A phenylalanine at the end of a helix, with several arginines nearby, marks the binding site on the target, a bacterial transcriptional activator domain-containing protein from Streptomyces. The binder is a 66-residue helical miniprotein. All structures and binding outcomes here are computational predictions rather than measurements, so experiments might show otherwise.

Target sequence: MRTDTTPDAPAPRAARRLGARRWLAGVQLLDAVRPLLRPHRRPAPVRPSRPDQLRALVAVLDEAVAAQTPADWAVAACGEPGPVSRGTARDCGQQSIALHRLRARLEDLGTTDPDLVAAQARAARLLAYDLWMLRASMNLAFTVRPVDRTEAARLHLNGLGRPADDLRRLRDSLRAELQDP

Starting binder: MDEVDKLVKKVVKKVEKEGIKLGEDAIEFIREFIEENMKFTGGDIDIELVAEYFVEHFKQLLEEKE

Backbone model:
């Protein structure tokens, strides 16, 4: 199920692809350092059934979709004219942290059924777009002296956008599957 | 480059003051965050907000139920 399109960066095509790739790699790297910051946990010795995998996936996506609401507001607040307050900047960071945790939980699910693996991968990409929007917002909010191009970046901050809607639709589709065993 | 290194060291120092020990991968991520902010916006980075963000983020990664 390939949908969509793009997130849209206004940069030149080659620079846009490289920038997005580095941004996504940076997001994934933070999640990868989590085990280095914690003592090793014993792995759980479980292979869930497909219905259990679907249920666990839907549960994480329910939380992710709910978390998109305050994240959407935080991105839009950074896009308002005028200086970004430190409170708004902190809120934006908090929403980024919440979505990082949800993406990490998504990746920890131990999904093995092939179509659920594909759905999990798509959900992870959609969360990465949400995190990209939050990162763009923090880049603006964490800047001491805004410059003219900072105002152009502000015009792109109207909320999370279409990838957030796609995540909600994916969750709804998987929920419907739970109801039809 | 030398400017980015100074900013990374400031952020790492503030994070480590909070009792968080950072490995090479975490430091590299902080560097990439700072480089992207400077490249993307062209403005000076608010090091206090950046450090605060990473302190909070790493603390939450460490606070998992365990």

That phenylalanine is the target's Phe142. The binder surrounds it with Phe33 from helix 2, Asp46 from the following loop, and Leu49, Val50 and Tyr53 from helix 3. Each mutant carries replacements in the binder and is compared with the template, the best design so far, which at first is the starting binder.

## Mutant 1

Problem: How does F33Q/N37H/E52D, in helices 2 and 3, affect binding?

Solution: The calculation strongly disfavors it and finds no reliable pose. In the template, Phe33 lies against target Arg135 and Phe142, Asn37 hydrogen-bonds to the backbone of target Asn139, and Glu52 forms a salt bridge with target Arg90. Losing an aromatic face or shortening the acid could hurt, but the effects cannot be separated.

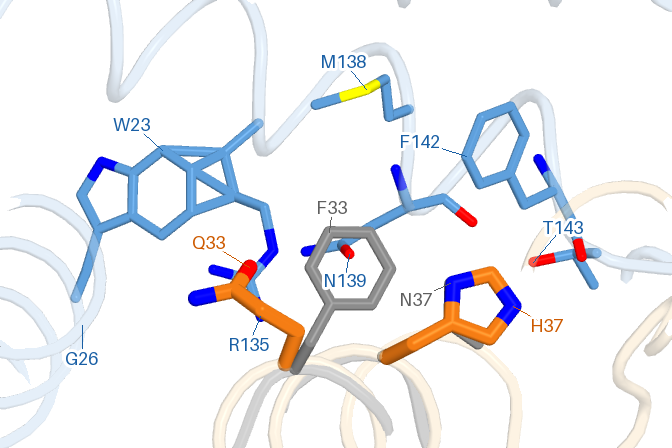
N37H and F33Q overlaid on the template's pose near target Arg135, Asn139 and Phe142, with old side chains gray, new ones orange and target residues blue. These views use one predicted model apiece and draw its polar contacts as dashes; the text follows the consensus of the predictions, so the two can differ.

## Mutant 2

Problem: What follows from F29Y/I45M/Y53L?

Solution: Predicted affinity is much lower, and the binder's placement is uncertain. Phe29 in helix 2 has no lasting target contact and Ile45 in the loop very little, whereas Tyr53 spans target Gly93, Ile97, Met138 and Phe142. Leucine may be too small to cover that patch.

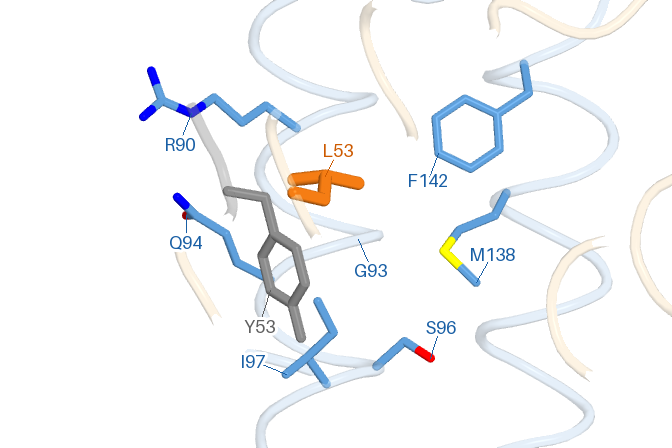
Y53L beside target Gly93, Ile97, Met138 and Phe142.

## Mutant 3

Problem: What about D25S/F29Y/Y53W, with a larger ring at position 53?

Solution: It is predicted to destabilize the complex severely, again without a trustworthy pose. Asp25 in helix 2 only grazes target Leu29, so Tyr53 is the likelier loss: tryptophan may not fit its space. However, this mutant and the previous one share F29Y, which could also be responsible.

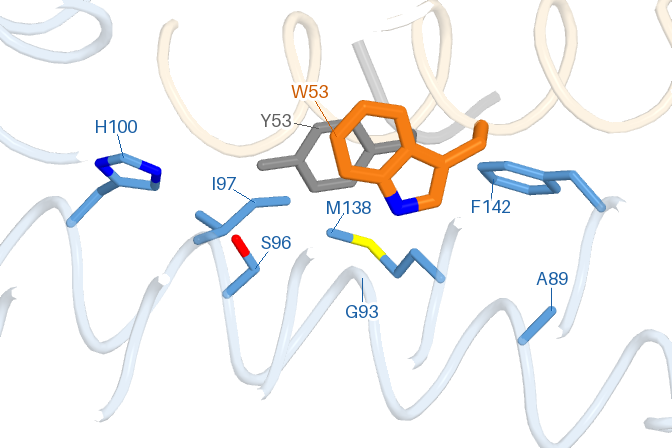
Y53W among target Gly93, Ile97, Met138 and Phe142.

## Mutant 4

Problem: How does the complex respond to F40Q/V50M?

Solution: The pair is disfavored by the calculation, which cannot place the binder with confidence. Phe40 in helix 2 rests on target Asn139 and Ala153, and Val50 on target Phe142. Glutamine gives up nonpolar surface and methionine needs more room, so either might be the cause.

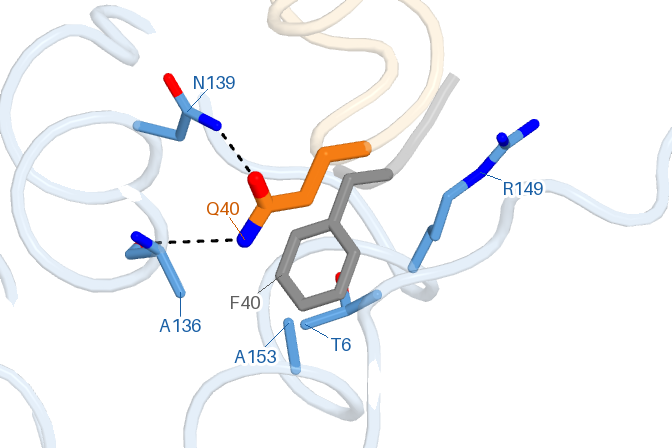
F40Q near target Asn139, Arg149 and Ala153.

## Mutant 5

Problem: What happens when two helix 2 phenylalanines become amides, in F29Q/F40Q?

Solution: This is predicted to boost binding greatly, and it becomes the template. The pose shifts. Where Phe29 had no stable partner, Gln29 lies against target Arg22 and Trp23 and hydrogen-bonds to the latter. Gln40 only brushes target Asn139 and Arg149, while binder Thr41 gains packing on target Thr150. The new contacts suggest that Gln29 drives the gain, though it is not tested alone.

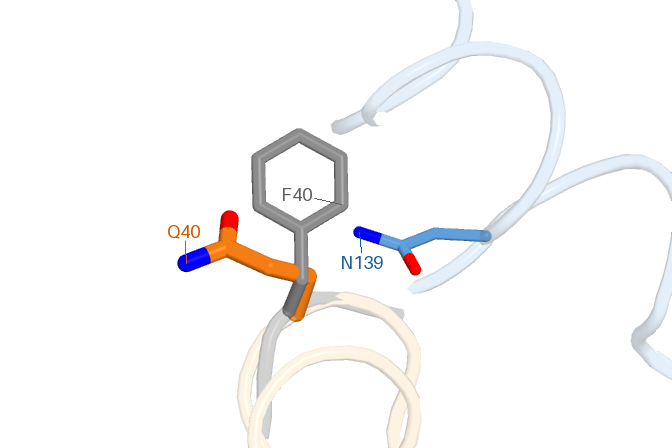
F40Q beside target Asn139, with the old binder overlaid on the new pose.

## Mutant 6

Problem: What is the effect of I20M/K21N/L49W?

Solution: Predicted affinity falls steeply, and no dependable pose emerges. In the loop before helix 2, Ile20 skims target Val27 and Gln28, and Lys21 bonds backbone to backbone with that glutamine. Leu49 fits against target Arg86, Ala89 and Phe142, where tryptophan plausibly takes too much space.

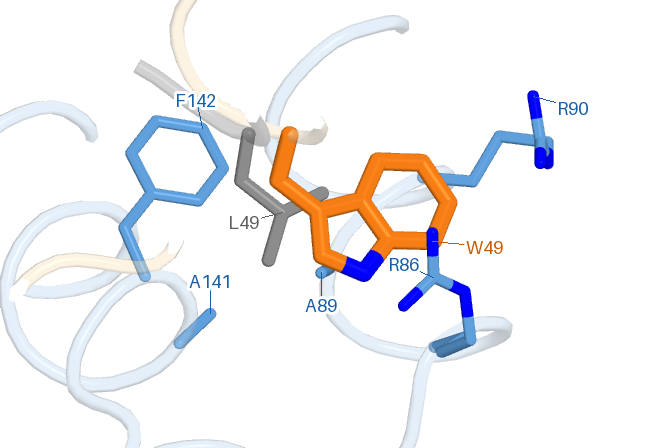
L49W against target Arg86, Ala89 and Phe142.

## Mutant 7

Problem: How does helix 3 fare with V50M/H57I?

Solution: Binding is predicted to diminish sharply. Met50 still touches target Phe142, but Ile57 trades the histidine's contacts with target Trp23, Ile97 and His100 for target Gly93. The pose moves, and despite some new packing, binder Phe33 loses its backbone bond to target Arg135 and its contact with Met138. A branched side chain may be a poor substitute for the flat ring.

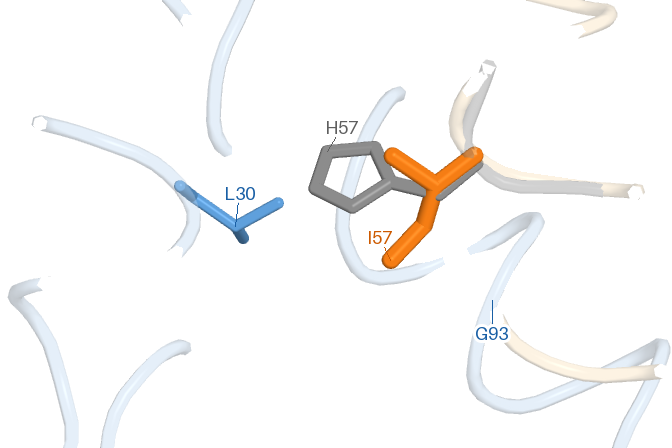
H57I near target Leu30 and Gly93, with the old binder overlaid on the new pose.

## Mutant 8

Problem: What does N37H/T41A/D46N do to helix 2 and the loop after it?

Solution: It is predicted to stabilize the complex, and all three replacements enter the template. Asn37 contacted target Asn139; His37 packs on both Asn139 and Phe142 and hydrogen-bonds to target Thr143, a partner of the old Thr41. Ala41 retains packing on target Asn139. Asn46 keeps the backbone bond to target Phe142 but gives up the salt bridge with target Arg86, which binder Glu52 takes over in the shifted pose. Binder Gln40 also gains a hydrogen bond to target Asn139.

Histidine may suit this spot because it both packs and bonds, but the credit belongs to the set. N37H also appears in mutant 1, so a replacement's company matters.

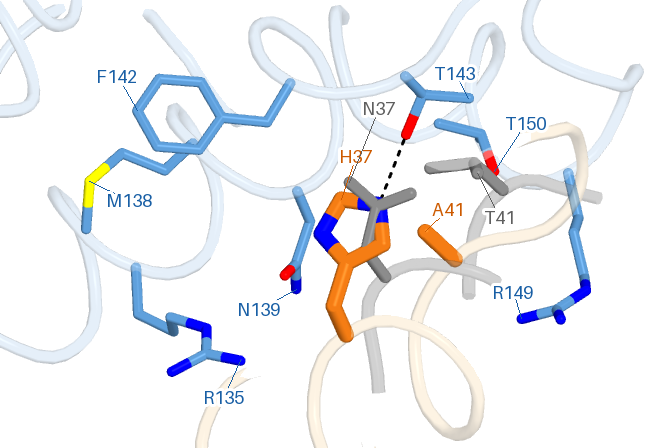
T41A and N37H near target Asn139, Phe142, Thr143 and Thr150.

## Mutant 9

Problem: How does K21E/Q40E/V50M compare with the new template?

Solution: The calculation heavily disfavors it, despite some added contacts. Glu40 loses the glutamine's hydrogen bonds to target Asn139 and Arg149, Glu21 loses a faint touch on target Leu29, and Met50 presses more closely on target Phe142. Every mutant with V50M so far is disfavored, which casts suspicion on it without isolating it.

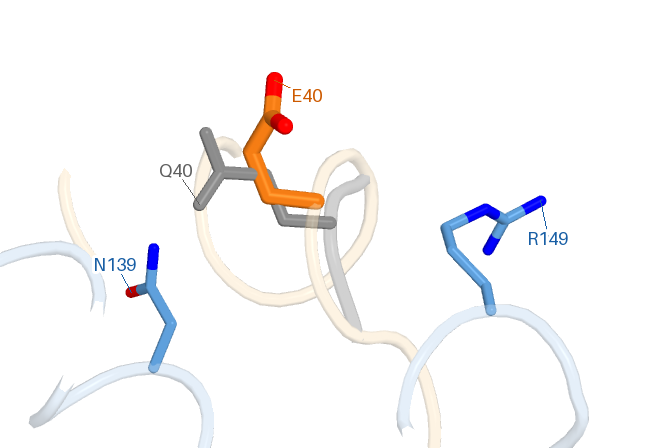
Q40E near target Asn139 and Arg149, with the old binder overlaid on the new pose.

## Mutant 10

Problem: What comes of K21E/Q29F/E36D, which returns phenylalanine to position 29?

Solution: Predicted affinity is far lower. Phe29 cannot make the glutamine's hydrogen bond to the backbone of target Trp23, and neither it nor Glu21 holds a target contact. In helix 2, Asp36 gains a salt bridge with target Arg135, which Glu36 hardly reached, and a bond to target Asn139. Yet the pose shifts and binder Gln40 loses its own bond to Asn139. A new salt bridge does not guarantee a predicted gain.

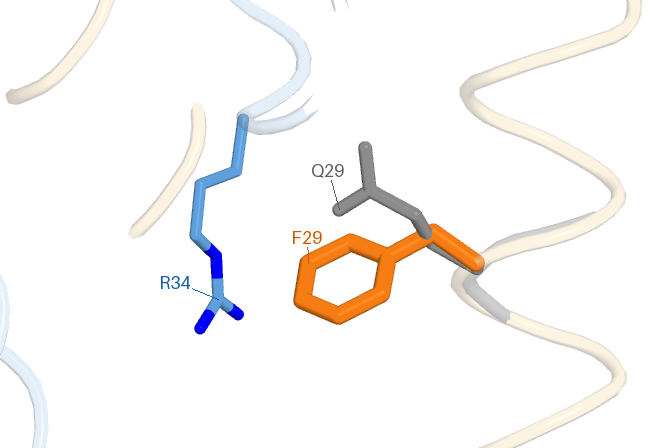
Q29F with target Arg34, the old binder overlaid on the new pose.

## Mutant 11

Problem: Does the added negative charge of K9E/D25E matter?

Solution: Predicted affinity is essentially unchanged, so the template stays. Position 9 in helix 1 engages the target with neither side chain, and the longer Glu25 merely grazes target Arg22, Gly26 and Leu29. Both seem too peripheral to matter much.

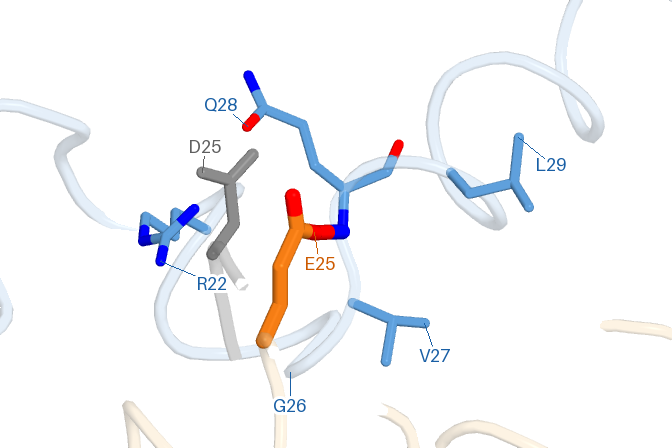
D25E near target Arg22, Gly26 and Leu29.

## Mutant 12

Problem: How is A26S/Q40K, in helix 2, received?

Solution: The calculation neither favors nor disfavors it, and the template is kept. Position 26 stays out of contact. In a shifted pose, Lys40 loses the bond to target Asn139 but keeps the backbone hydrogen bond with target Arg149, suggesting that the Asn139 bond is dispensable.

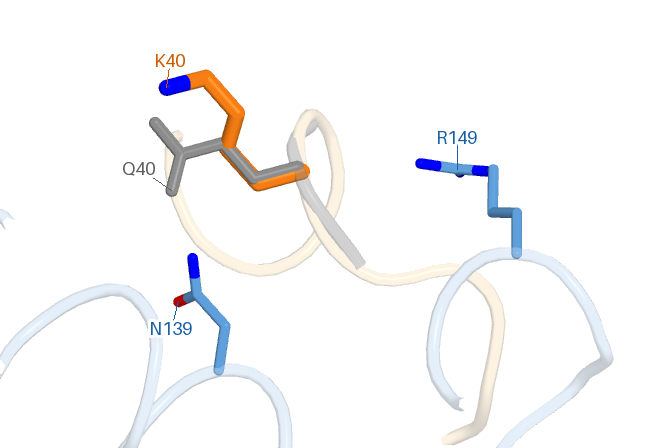
Q40K near target Asn139 and Arg149, with the old binder overlaid on the new pose.

## Mutant 13

Problem: What if two acids become amides, in E32N/E56Q?

Solution: The complex is predicted to be about as stable as before, leaving the template in place. The pose shifts, and Asn32 in helix 2 drops the salt bridge with target Arg22. Gln56 in helix 3 adds target Gln94 to its packing on Ile97. The effects may cancel, or both may be small.

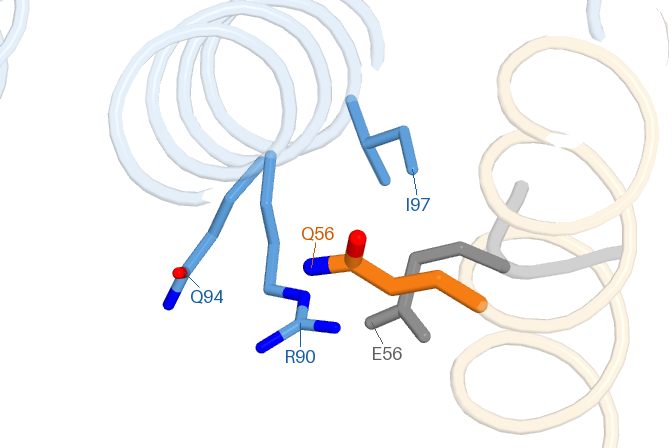
E56Q beside target Gln94 and Ile97.

## Mutant 14

Problem: How does the nonpolar set G19V/Q29I/G42L perform?

Solution: It is predicted to destabilize the complex greatly, with no credible pose. Isoleucine cannot reproduce the Gln29 bond to target Trp23. Gly19 has no steady partner and Gly42 lightly touches target Thr143, Val147, Arg149 and Thr150, but both lie in loops, which may need glycine's flexibility.

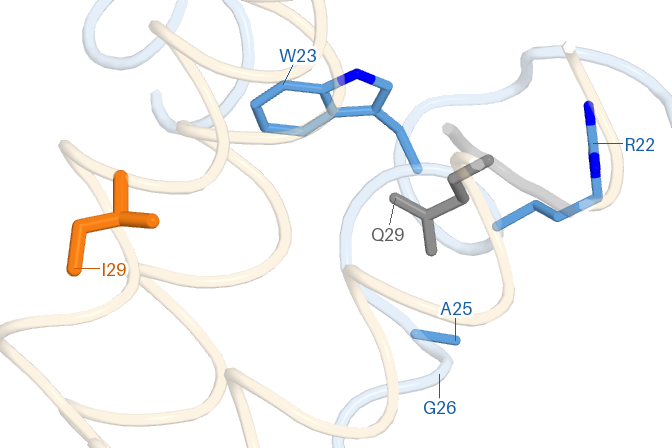
Q29I overlaid on the template's pose near target Arg22 and Trp23.

## Mutant 15

Problem: What results from A26T/Q29E/Q40I?

Solution: Binding is predicted to diminish substantially. Thr26, like alanine, finds no partner. Glu29 has glutamine's shape but lacks its hydrogen-bond donor, which may explain why it loses the backbone of target Trp23. Ile40 loses the bonds to target Asn139 and Arg149. As the pose moves, binder His37 exchanges its contact with target Phe142 and its bond to Thr143 for other contacts.

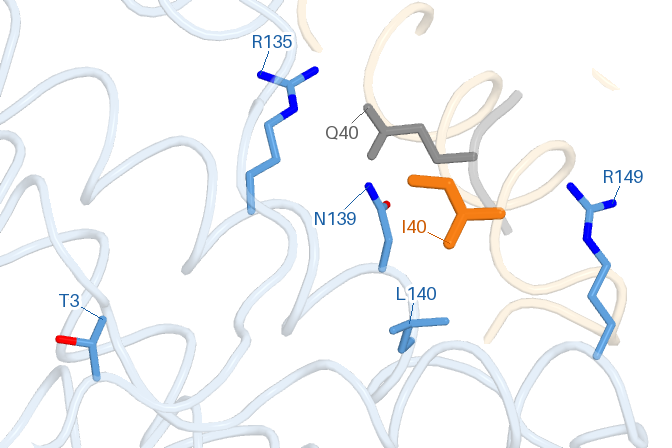
Q40I near target Asn139, Leu140 and Arg149.

## Mutant 16

Problem: What is the consequence of I45P/Y53N?

Solution: The pair is strongly disfavored by the calculation. Pro45, like isoleucine, hardly meets the target, but Asn53 keeps only target Phe142 and leaves Gly93, Ile97 and Met138 behind. Binder Asn46 also loses its packing on target Val144, and Glu52 its salt bridge with target Arg86. The missing ring is a likely cause, though proline may also strain the loop.

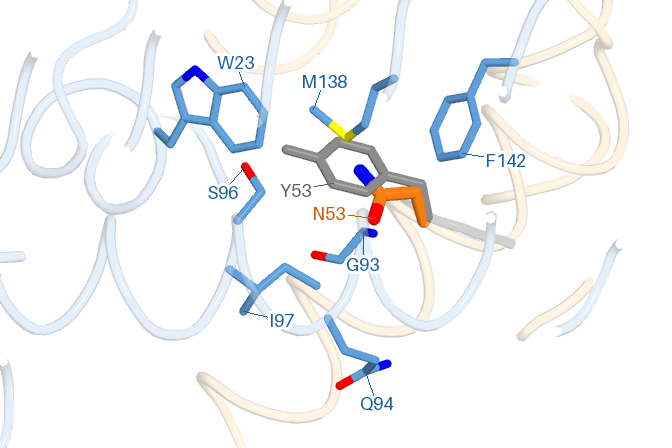
Y53N among target Gly93, Ile97, Met138 and Phe142.

## Mutant 17

Problem: Where does D44N/E56N/F58V leave the complex?

Solution: Predicted affinity is lower. In the loop, Asn44 preserves the backbone bond to target Val144 and adds packing there. In helix 3, the shorter Asn56 nearly loses target Ile97, while Val58 reaches target Val27, unlike the phenylalanine. The pose shifts and binder Gln40 loses its bond to target Asn139. These mixed changes do not clearly explain the result.

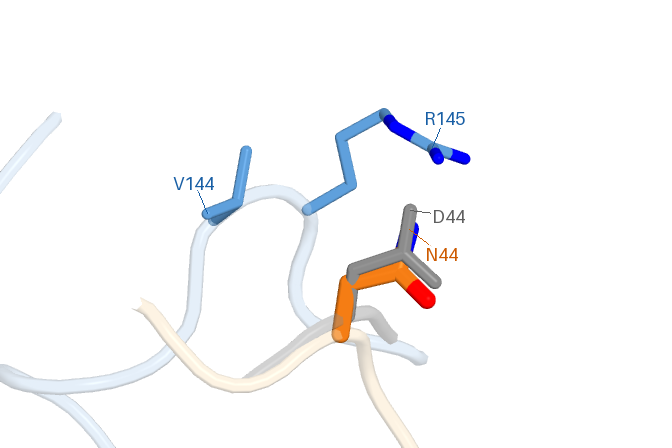
D44N beside target Val144 and Arg145.

## What the target wants

The best design is mutant 8, which carries F29Q/N37H/F40Q/T41A/D46N. Its modelled interface is confident, and its predicted affinity is far higher than the starting binder's.

Final binder: MDEVDKLVKKVVKKVEKEGIKLGEDAIEQIREFIEEHMKQAGGDINIELVAEYFVEHFKQLLEEKE

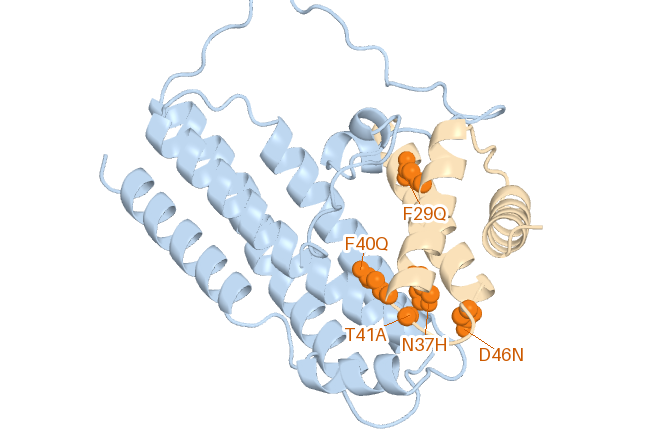
The final complex, with the target pale blue, the binder pale orange and the side chains that differ from the start as orange spheres.

The predictions favor a close-fitting cover for target Phe142, made of binder Phe33, His37, Asn46, Leu49 and Tyr53. Tyrosine at 53 also reaches the patch around target Ile97, as does histidine at 57, which touches target Trp23 as well. Around this center, they favor glutamine at 29 for the backbone of target Trp23, a long polar side chain such as glutamine or lysine at 40, and a loop whose backbone pairs with target Val144 and Phe142 through positions 44 and 46. Binder Glu52 and Glu64 meet target arginines, although the salt bridge from Glu32 appears expendable.

Since replacements always come in groups, the warnings are inferences. The predictions disfavor mutants with leucine, tryptophan or asparagine at 53, extra bulk at 49 or 50, isoleucine at 57, or bulky residues in place of the loop glycines at 19 and 42. They also disfavor those that exchange Gln29 or Gln40 for an acid or a nonpolar side chain.